The starting design was a nanobody that sat against the β-strands and adjoining loops of large ribosomal subunit protein bL21 from a Peregrinibacteria bacterium, touching it with all three complementarity-determining regions (CDRs).

Target sequence: MIEFAGLKFKEFIMYAIIEDGAHQYKIEKGEILCLESKDIEEGKKFEIKQVLLVMDDKKTEIGAPFVSYTVELKVLRHFRGDKLRIFKKKAKKRYERVQGHRQNYTEVEVLSIKASK

Starting nanobody: QVQLQESGGGLVQAGGSLRLSCAASGSISLILLMGWYRQAPGKQRELVAAIDPFGGARYANSVKGRFTISRDNAANTVYLQMNSLKPEDTAVYYCNVHARLGTGRVEEYWGQGTQVTVSS

A model of the two together, with the target as the first chain:
Amino acid sequence: MIEFAGLKFKEFIMYAIIEDGAHQYKIEKGEILCLESKDIEEGKKFEIKQVLLVMDDKKTEIGAPFVSYTVELKVLRHFRGDKLRIFKKKAKKRYERVQGHRQNYTEVEVLSIKASK
Amino acid sequence: QVQLQESGGGLVQAGGSLRLSCAASGSISLILLMGWYRQAPGKQRELVAAIDPFGGARYANSVKGRFTISRDNAANTVYLQMNSLKPEDTAVYYCNVHARLGTGRVEEYWGQGTQVTVSS
Repeated sequence: MIEFAGLKFKEFIMYAIIEDGAHQYKIEKGEILCLESKDIEEGKKFEIKQVLLVMDDKKTEIGAPFVSYTVELKVLRHFRGDKLRIFKKKAKKRYERVQGHRQNYTEVEVLSIKASK
Repeated sequence: QVQLQESGGGLVQAGGSLRLSCAASGSISLILLMGWYRQAPGKQRELVAAIDPFGGARYANSVKGRFTISRDNAANTVYLQMNSLKPEDTAVYYCNVHARLGTGRVEEYWGQGTQVTVSS
């Protein structure tokens, strides 16, 4: 926070827009977000290079298709979405039941957003 | 192809306001950045404002506090509210869109431009 004559100016925080699967995510360093399942052990790091856009206080970089940036992420945990509640009658199964679609997710922390070579 | 329909330019007195609109149409699967550039006679085209799909906006220092960019993602439309207009804001204003058609690459598209004239 930089102050001038009693005014406060919020520092601009660099962010990126990444593409992972069919989804786009706005991310910044230190953010925690959920991606579709990754086959990567908890605590391990991985990179995303499908970086569509990077914005900082002086410049916007837009890829065609991707900018030369690398996002480093750390896997925190894996989980599934909401459990489907299934009601079963004793002695007889209903052939009609509530079905939901459960997705597997990977929670990650953004460690860095850095220009690549 | 992407088509850009600009509107809202015109003649206005200093201190007045105008609102520019630009609607993008076509087989668009993703719009990343939308924005406005301007070019006065004999000058280089300059960025006025840009906005990302999540509402993050950036402004040229010369318009900060006077101009507001916004977008309607459902309508693929970007707006520029221009308040406290000055004669030095006189220029042709161009809509600029970075968009992907279908599964292709993100490409840059430009509008035809709309004249904004600010009289003293």

Residues are numbered sequentially along each chain, not by an antibody scheme. In CDR1, Leu30 lay against target Gln24, Leu32 against target Leu52, and Leu33 against target Leu53 and Ile62. In CDR2, Asp52, Pro53 and Phe54 gathered around target Ile17, while Arg58 reached the target backbone from Asp56 to Lys59. In CDR3, His98 rested on target Ile62 and Arg100 paired with target Glu19.

All structures and mutational effects described here came from computation, and none from experiment. Each nanobody mutant was compared with the parent sequence, meaning the best design up to that point.

## Glutamate at position 33

The p.Leu33Glu mutation was computed to be strongly unfavorable. Leucine had covered target Leu53 and Ile62, whereas the mutant could not be placed reliably on the target. Burying a carboxylate against these hydrocarbon side chains was probably too costly.

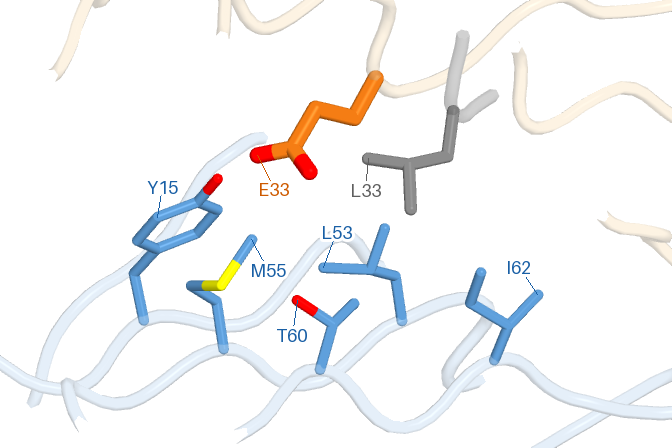
The p.Leu33Glu site, with the old side chain in gray, the new in orange, and target residues including Leu53 and Ile62 in blue. In every panel, a dashed line is a polar contact in that particular model; only those that persist from model to model count as bonds in the text.

## Lysine at position 100

Though conservative, p.Arg100Lys was computed to be unfavorable. Lysine kept the salt bridge to target Glu19, but the one between binder Asp52 and target Lys26 disappeared. Positive charge alone apparently did not reproduce the contribution of arginine.

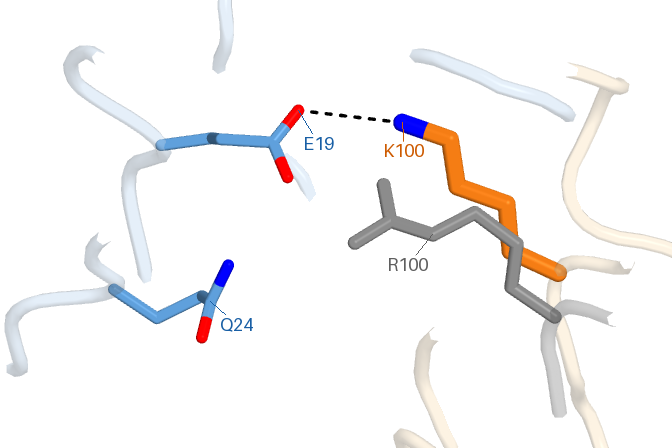
The p.Arg100Lys mutation beside target Glu19 and Gln24.

## Tyrosine at position 54

An unfavorable effect was computed for p.Phe54Tyr. The ring still met target Ile17 and Lys26 but left Tyr25, while binder Leu30 and Asp52 lost their packing against target Gln24 and Ile17, respectively. The added hydroxyl may have shifted the ring and its neighbors.

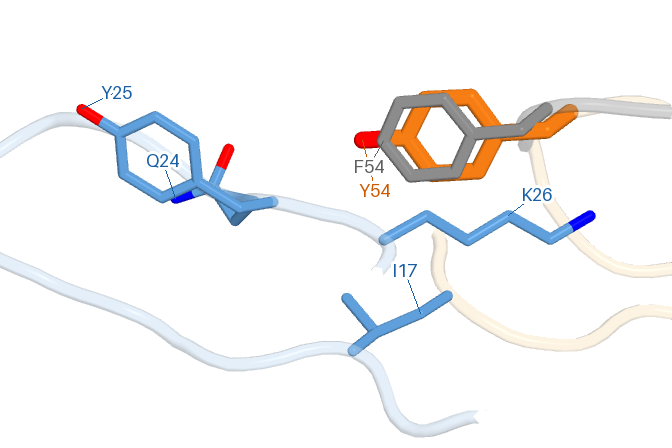
The p.Phe54Tyr mutation with target Ile17, Tyr25 and Lys26.

## Positions 32, 33 and 54

Together, p.Leu32Val, p.Leu33Ile and p.Phe54Trp were computed to be highly unfavorable. The original residues had all packed against the target strands, but the mutant had no dependable pose. Its side chains remained hydrophobic, suggesting a problem of shape, although no single mutation could be blamed.

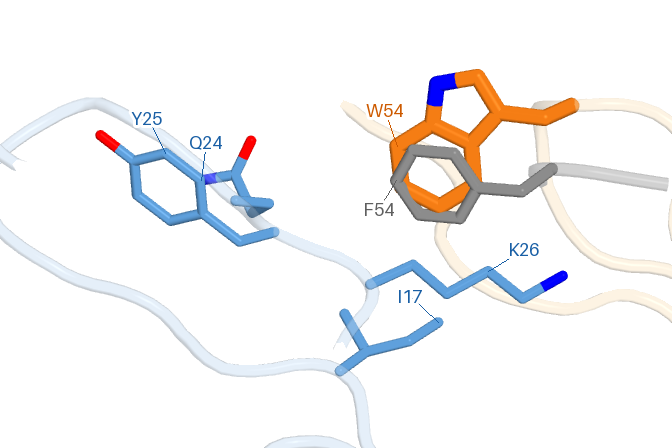
The p.Phe54Trp mutation with target Ile17, Gln24, Tyr25 and Lys26.

## Positions 33, 100 and 105

The mutant carrying p.Leu33Ile, p.Arg100Met and p.Arg105Phe was computed to be unfavorable. Binder Ile33 retained target Ile62 but lost Leu53, and the uncharged Met100 only grazed target Glu19. Binder position 105, marginal before, made no lasting contact. A new contact between binder Val106 and target Pro65 apparently did not offset the losses.

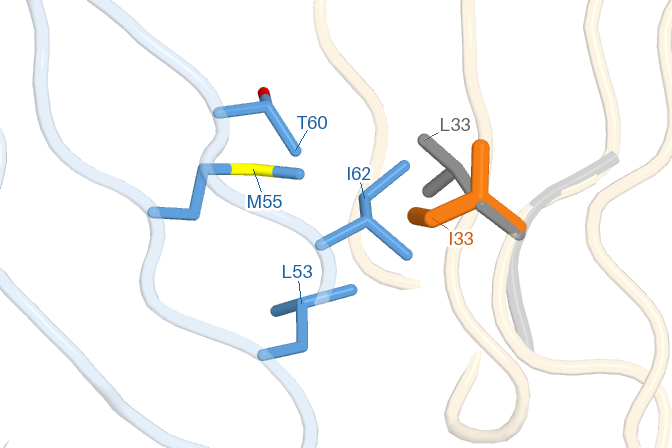
The p.Leu33Ile mutation near target Leu53 and Ile62.

## Positions 56, 58 and 98

Combining p.Gly56Arg, p.Arg58Leu and p.His98Tyr was computed to be strongly unfavorable, and no reliable complex emerged. Leucine could not supply arginine's hydrogen bonds to the target backbone. Added bulk near target Tyr15 and Lys26, or against Ile62, may also have contributed.

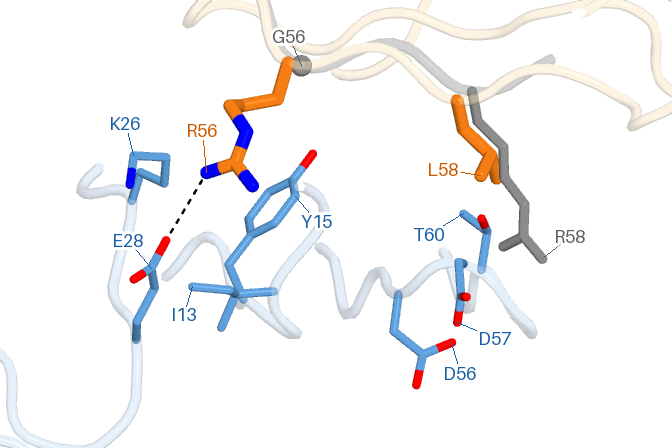
The p.Arg58Leu and p.Gly56Arg mutations with target Tyr15, Lys26, Asp56 and Asp57.

## Aspartate at position 58

The charge reversal p.Arg58Asp was computed to be unfavorable. Arginine had hydrogen-bonded to the backbone of target residues 56 to 59, whereas aspartate made no persistent contact. It was presumably too short, and it lacked donors for backbone carbonyls. Binder Asp52 also lost its packing against target Ile17.

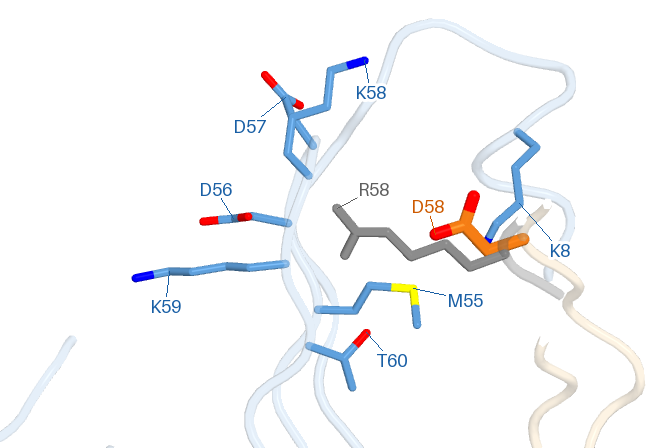
The p.Arg58Asp mutation beside the target segment from Met55 to Thr60.

## Valine at position 52

For p.Asp52Val, the computed effect was unfavorable. Aspartate had packed against target Tyr15 and Ile17, hydrogen-bonded to Tyr15 and formed a salt bridge with Lys26. Valine instead touched target Leu53 and Met55, nonpolar contacts that seemed a poor exchange for the polar pair.

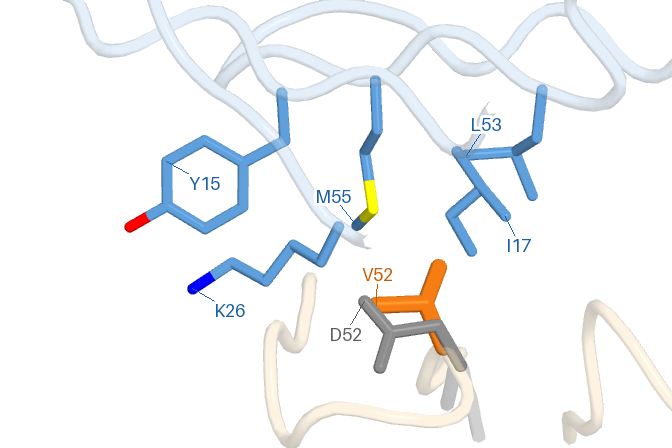
The p.Asp52Val mutation among target Tyr15, Lys26, Leu53 and Met55.

## Positions 30, 32 and 53

The combination of p.Leu30Ile, p.Leu32Phe and p.Pro53Lys was computed to be very unfavorable. The replaced residues had rested on target Gln24, Leu52 and Ile17, respectively. A charge beside Ile17 or crowding near Leu52 was a plausible cause, but the mutant's placement was too uncertain to tell.

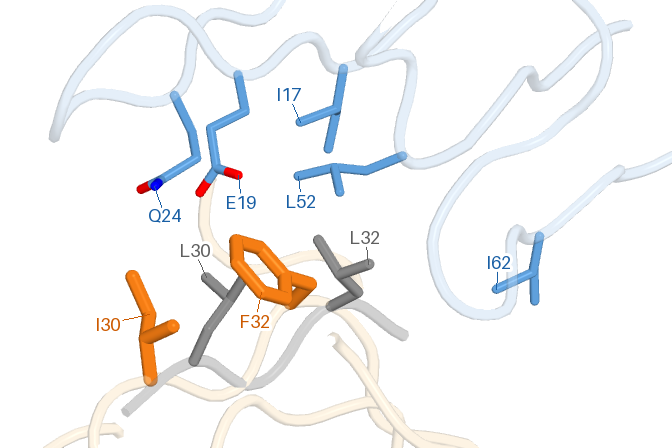
The p.Leu32Phe and p.Leu30Ile mutations with target Ile17, Gln24 and Leu52.

## Glutamate at position 52

The p.Asp52Glu mutation was computed to be favorable and entered the parent sequence. Glutamate kept the hydrogen bond to target Tyr15 and the packing against Tyr15 and Ile17, and also reached Met55. Binder Leu33 gained contact with target Thr60. The salt bridge to target Lys26 was absent from this model, so the benefit more likely came from the additional packing.

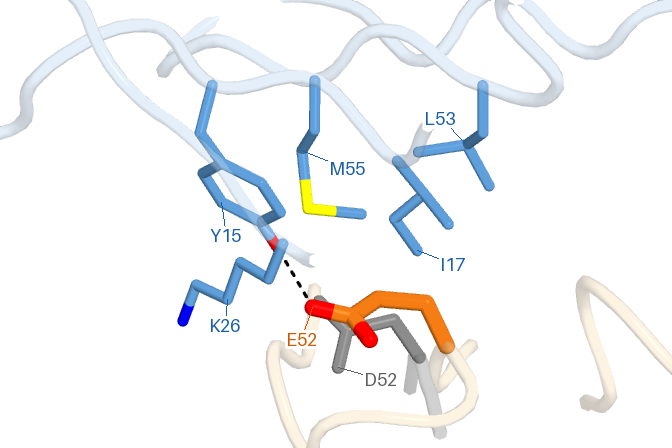
The p.Asp52Glu mutation among target Tyr15, Ile17, Lys26 and Met55.

## Methionine at position 53

A favorable effect was computed for p.Pro53Met, which was carried forward. Proline had touched only target Ile17, whereas methionine spanned Ile17 and Gln24. Binder Leu32 gained target Ile17 and Leu53, and binder Glu52 formed the salt bridge to target Lys26, although binder Leu33 lost target Thr60. The longer side chain, or release of proline's backbone constraint, may have let the loops settle more closely.

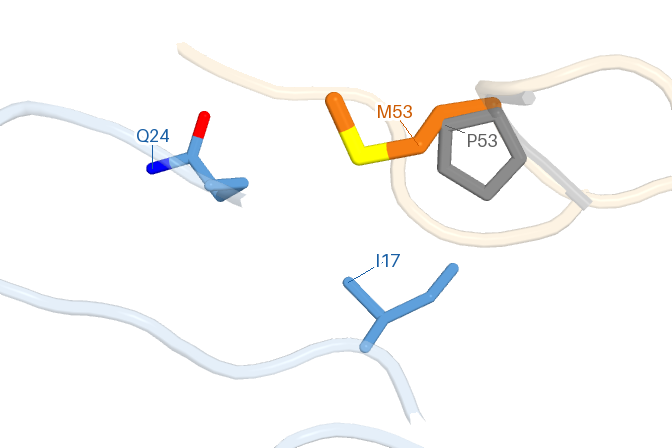
The p.Pro53Met mutation with target Ile17 and Gln24.

## Glutamate at position 104

The p.Gly104Glu mutation was computed to be essentially neutral and was not retained. Neither residue engaged the target consistently, which probably explained the tolerance.

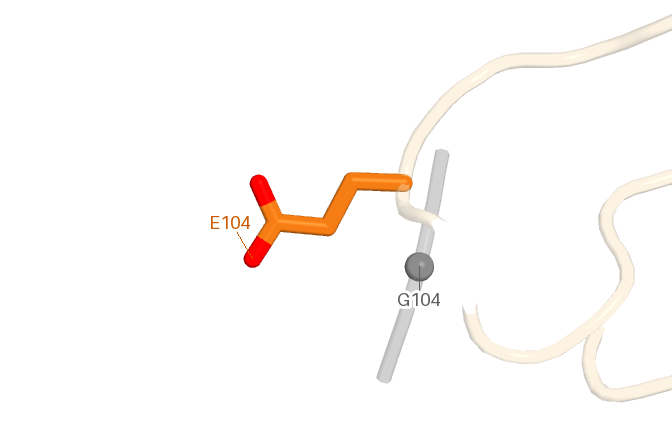
The p.Gly104Glu site, with no target residue near enough to be drawn.

## Tyrosine at position 100

Introducing p.Arg100Tyr was computed to be unfavorable. The salt bridge to target Glu19 gave way to a glancing contact. Binder Leu32, Leu33 and Val106 gained packing against target Ile62, Thr60 and Pro65, respectively, but this apparently could not replace the arginine.

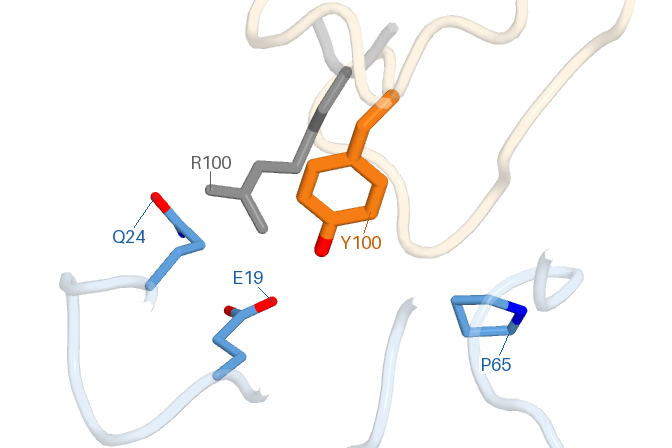
The p.Arg100Tyr mutation near target Glu19, Gln24 and Pro65.

## Serine at position 54

The computed effect of p.Phe54Ser was strongly unfavorable. Phenylalanine had lain across target Ile17, Gln24, Tyr25 and Lys26, whereas serine merely brushed Lys26. Binder Glu52 also lost its salt bridge to that lysine, suggesting that the ring both covered surface and supported the neighboring ion pair.

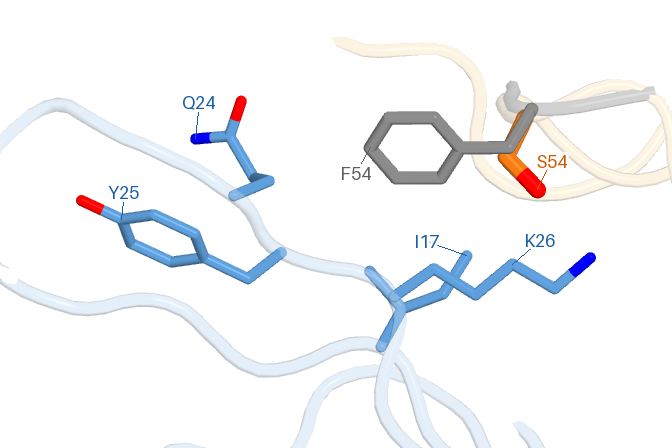
The p.Phe54Ser mutation with target Ile17, Gln24, Tyr25 and Lys26.

## Positions 30, 52 and 54

Jointly, p.Leu30Met, p.Glu52Trp and p.Phe54Val were computed to be highly unfavorable, leaving no trustworthy pose. The mutant lacked both the carboxylate that had engaged target Tyr15 and Lys26 and the adjacent phenyl ring, and the residue facing target Gln24 had changed too. These effects could not be separated.

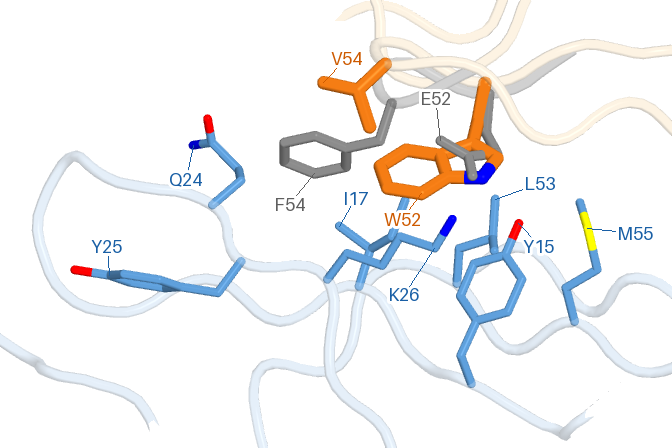
The p.Glu52Trp and p.Phe54Val mutations laid onto the parent's pose, with target Tyr15, Ile17 and Lys26.

## Positions 29, 32 and 106

The mutant with p.Ser29Asp, p.Leu32Ile and p.Val106Thr was computed to be favorable and became the parent sequence. Binder Thr106 packed against target Ala64, where valine had made no stable contact. Binder Ile32 kept target Leu53 but gave up Ile17 and Leu52, and binder position 29 remained without a steady partner. This mixed picture did not reveal which mutation was responsible.

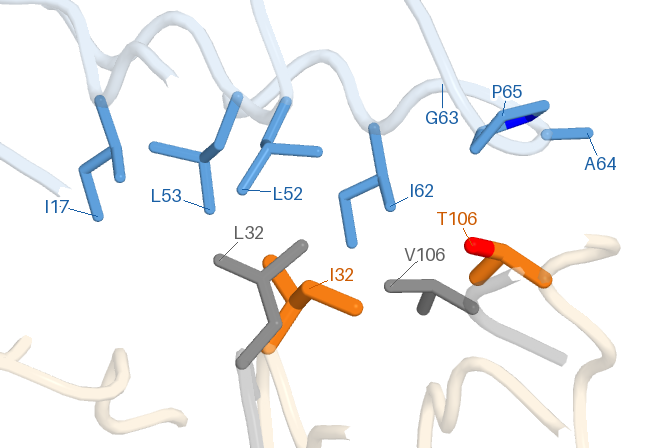
The p.Leu32Ile and p.Val106Thr mutations with target Ile17, Leu52, Leu53 and Ala64.

## Tyrosine at position 56

The p.Gly56Tyr mutation was computed to be unfavorable and was not kept. Tyrosine packed against target Tyr15, Lys26 and Met55, which glycine had scarcely reached, but binder Glu52 lost its salt bridge to target Lys26 and its contact with Met55. The new ring seemed to compete with glutamate for the same partners.

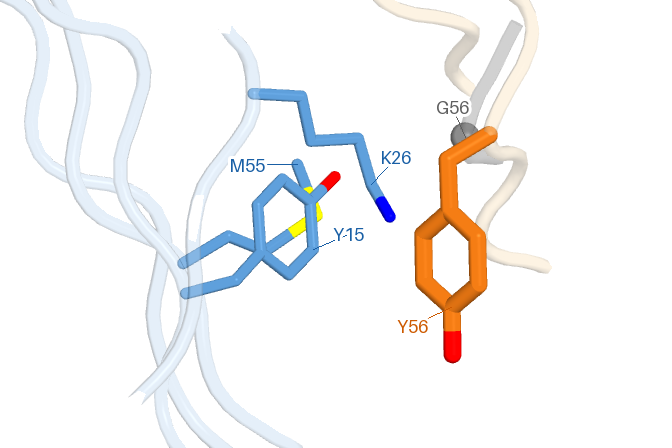
The p.Gly56Tyr mutation beside target Tyr15, Lys26 and Met55.

## The resulting design and the target's preferences

The best design carried p.Ser29Asp, p.Leu32Ile, p.Asp52Glu, p.Pro53Met and p.Val106Thr. It was computed to be far more favorable than the starting nanobody, and its interface was predicted with confidence.

Final nanobody: QVQLQESGGGLVQAGGSLRLSCAASGSIDLIILMGWYRQAPGKQRELVAAIEMFGGARYANSVKGRFTISRDNAANTVYLQMNSLKPEDTAVYYCNVHARLGTGRTEEYWGQGTQVTVSS

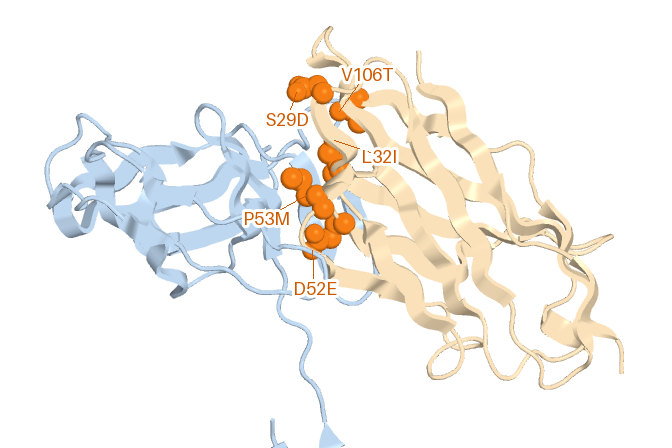
The whole final complex, with the target in pale blue, the nanobody in pale orange and the side chains that differ from the start as orange spheres.

The predictions favored a binder whose CDR2 fitted closely around target Tyr15, Ile17 and Gln24 to Lys26. This called for a carboxylate at binder position 52, preferably glutamate, with methionine rather than proline at 53 and phenylalanine rather than tyrosine or serine at 54. Arginine was preferred at binder position 58, for the target backbone around Asp56 to Lys59, and at 100, for target Glu19. Aliphatic side chains at binder positions 30, 32 and 33 completed the surface together with His98 and Thr106, although of these only position 33 was tested alone.

The predictions disfavored an acid at binder position 33, loss of the ring at 54, replacement of either contacting arginine, and bulk at 56. Extra packing generally did not help when it came at the expense of the polar interactions of the binder's Glu52 or Arg100.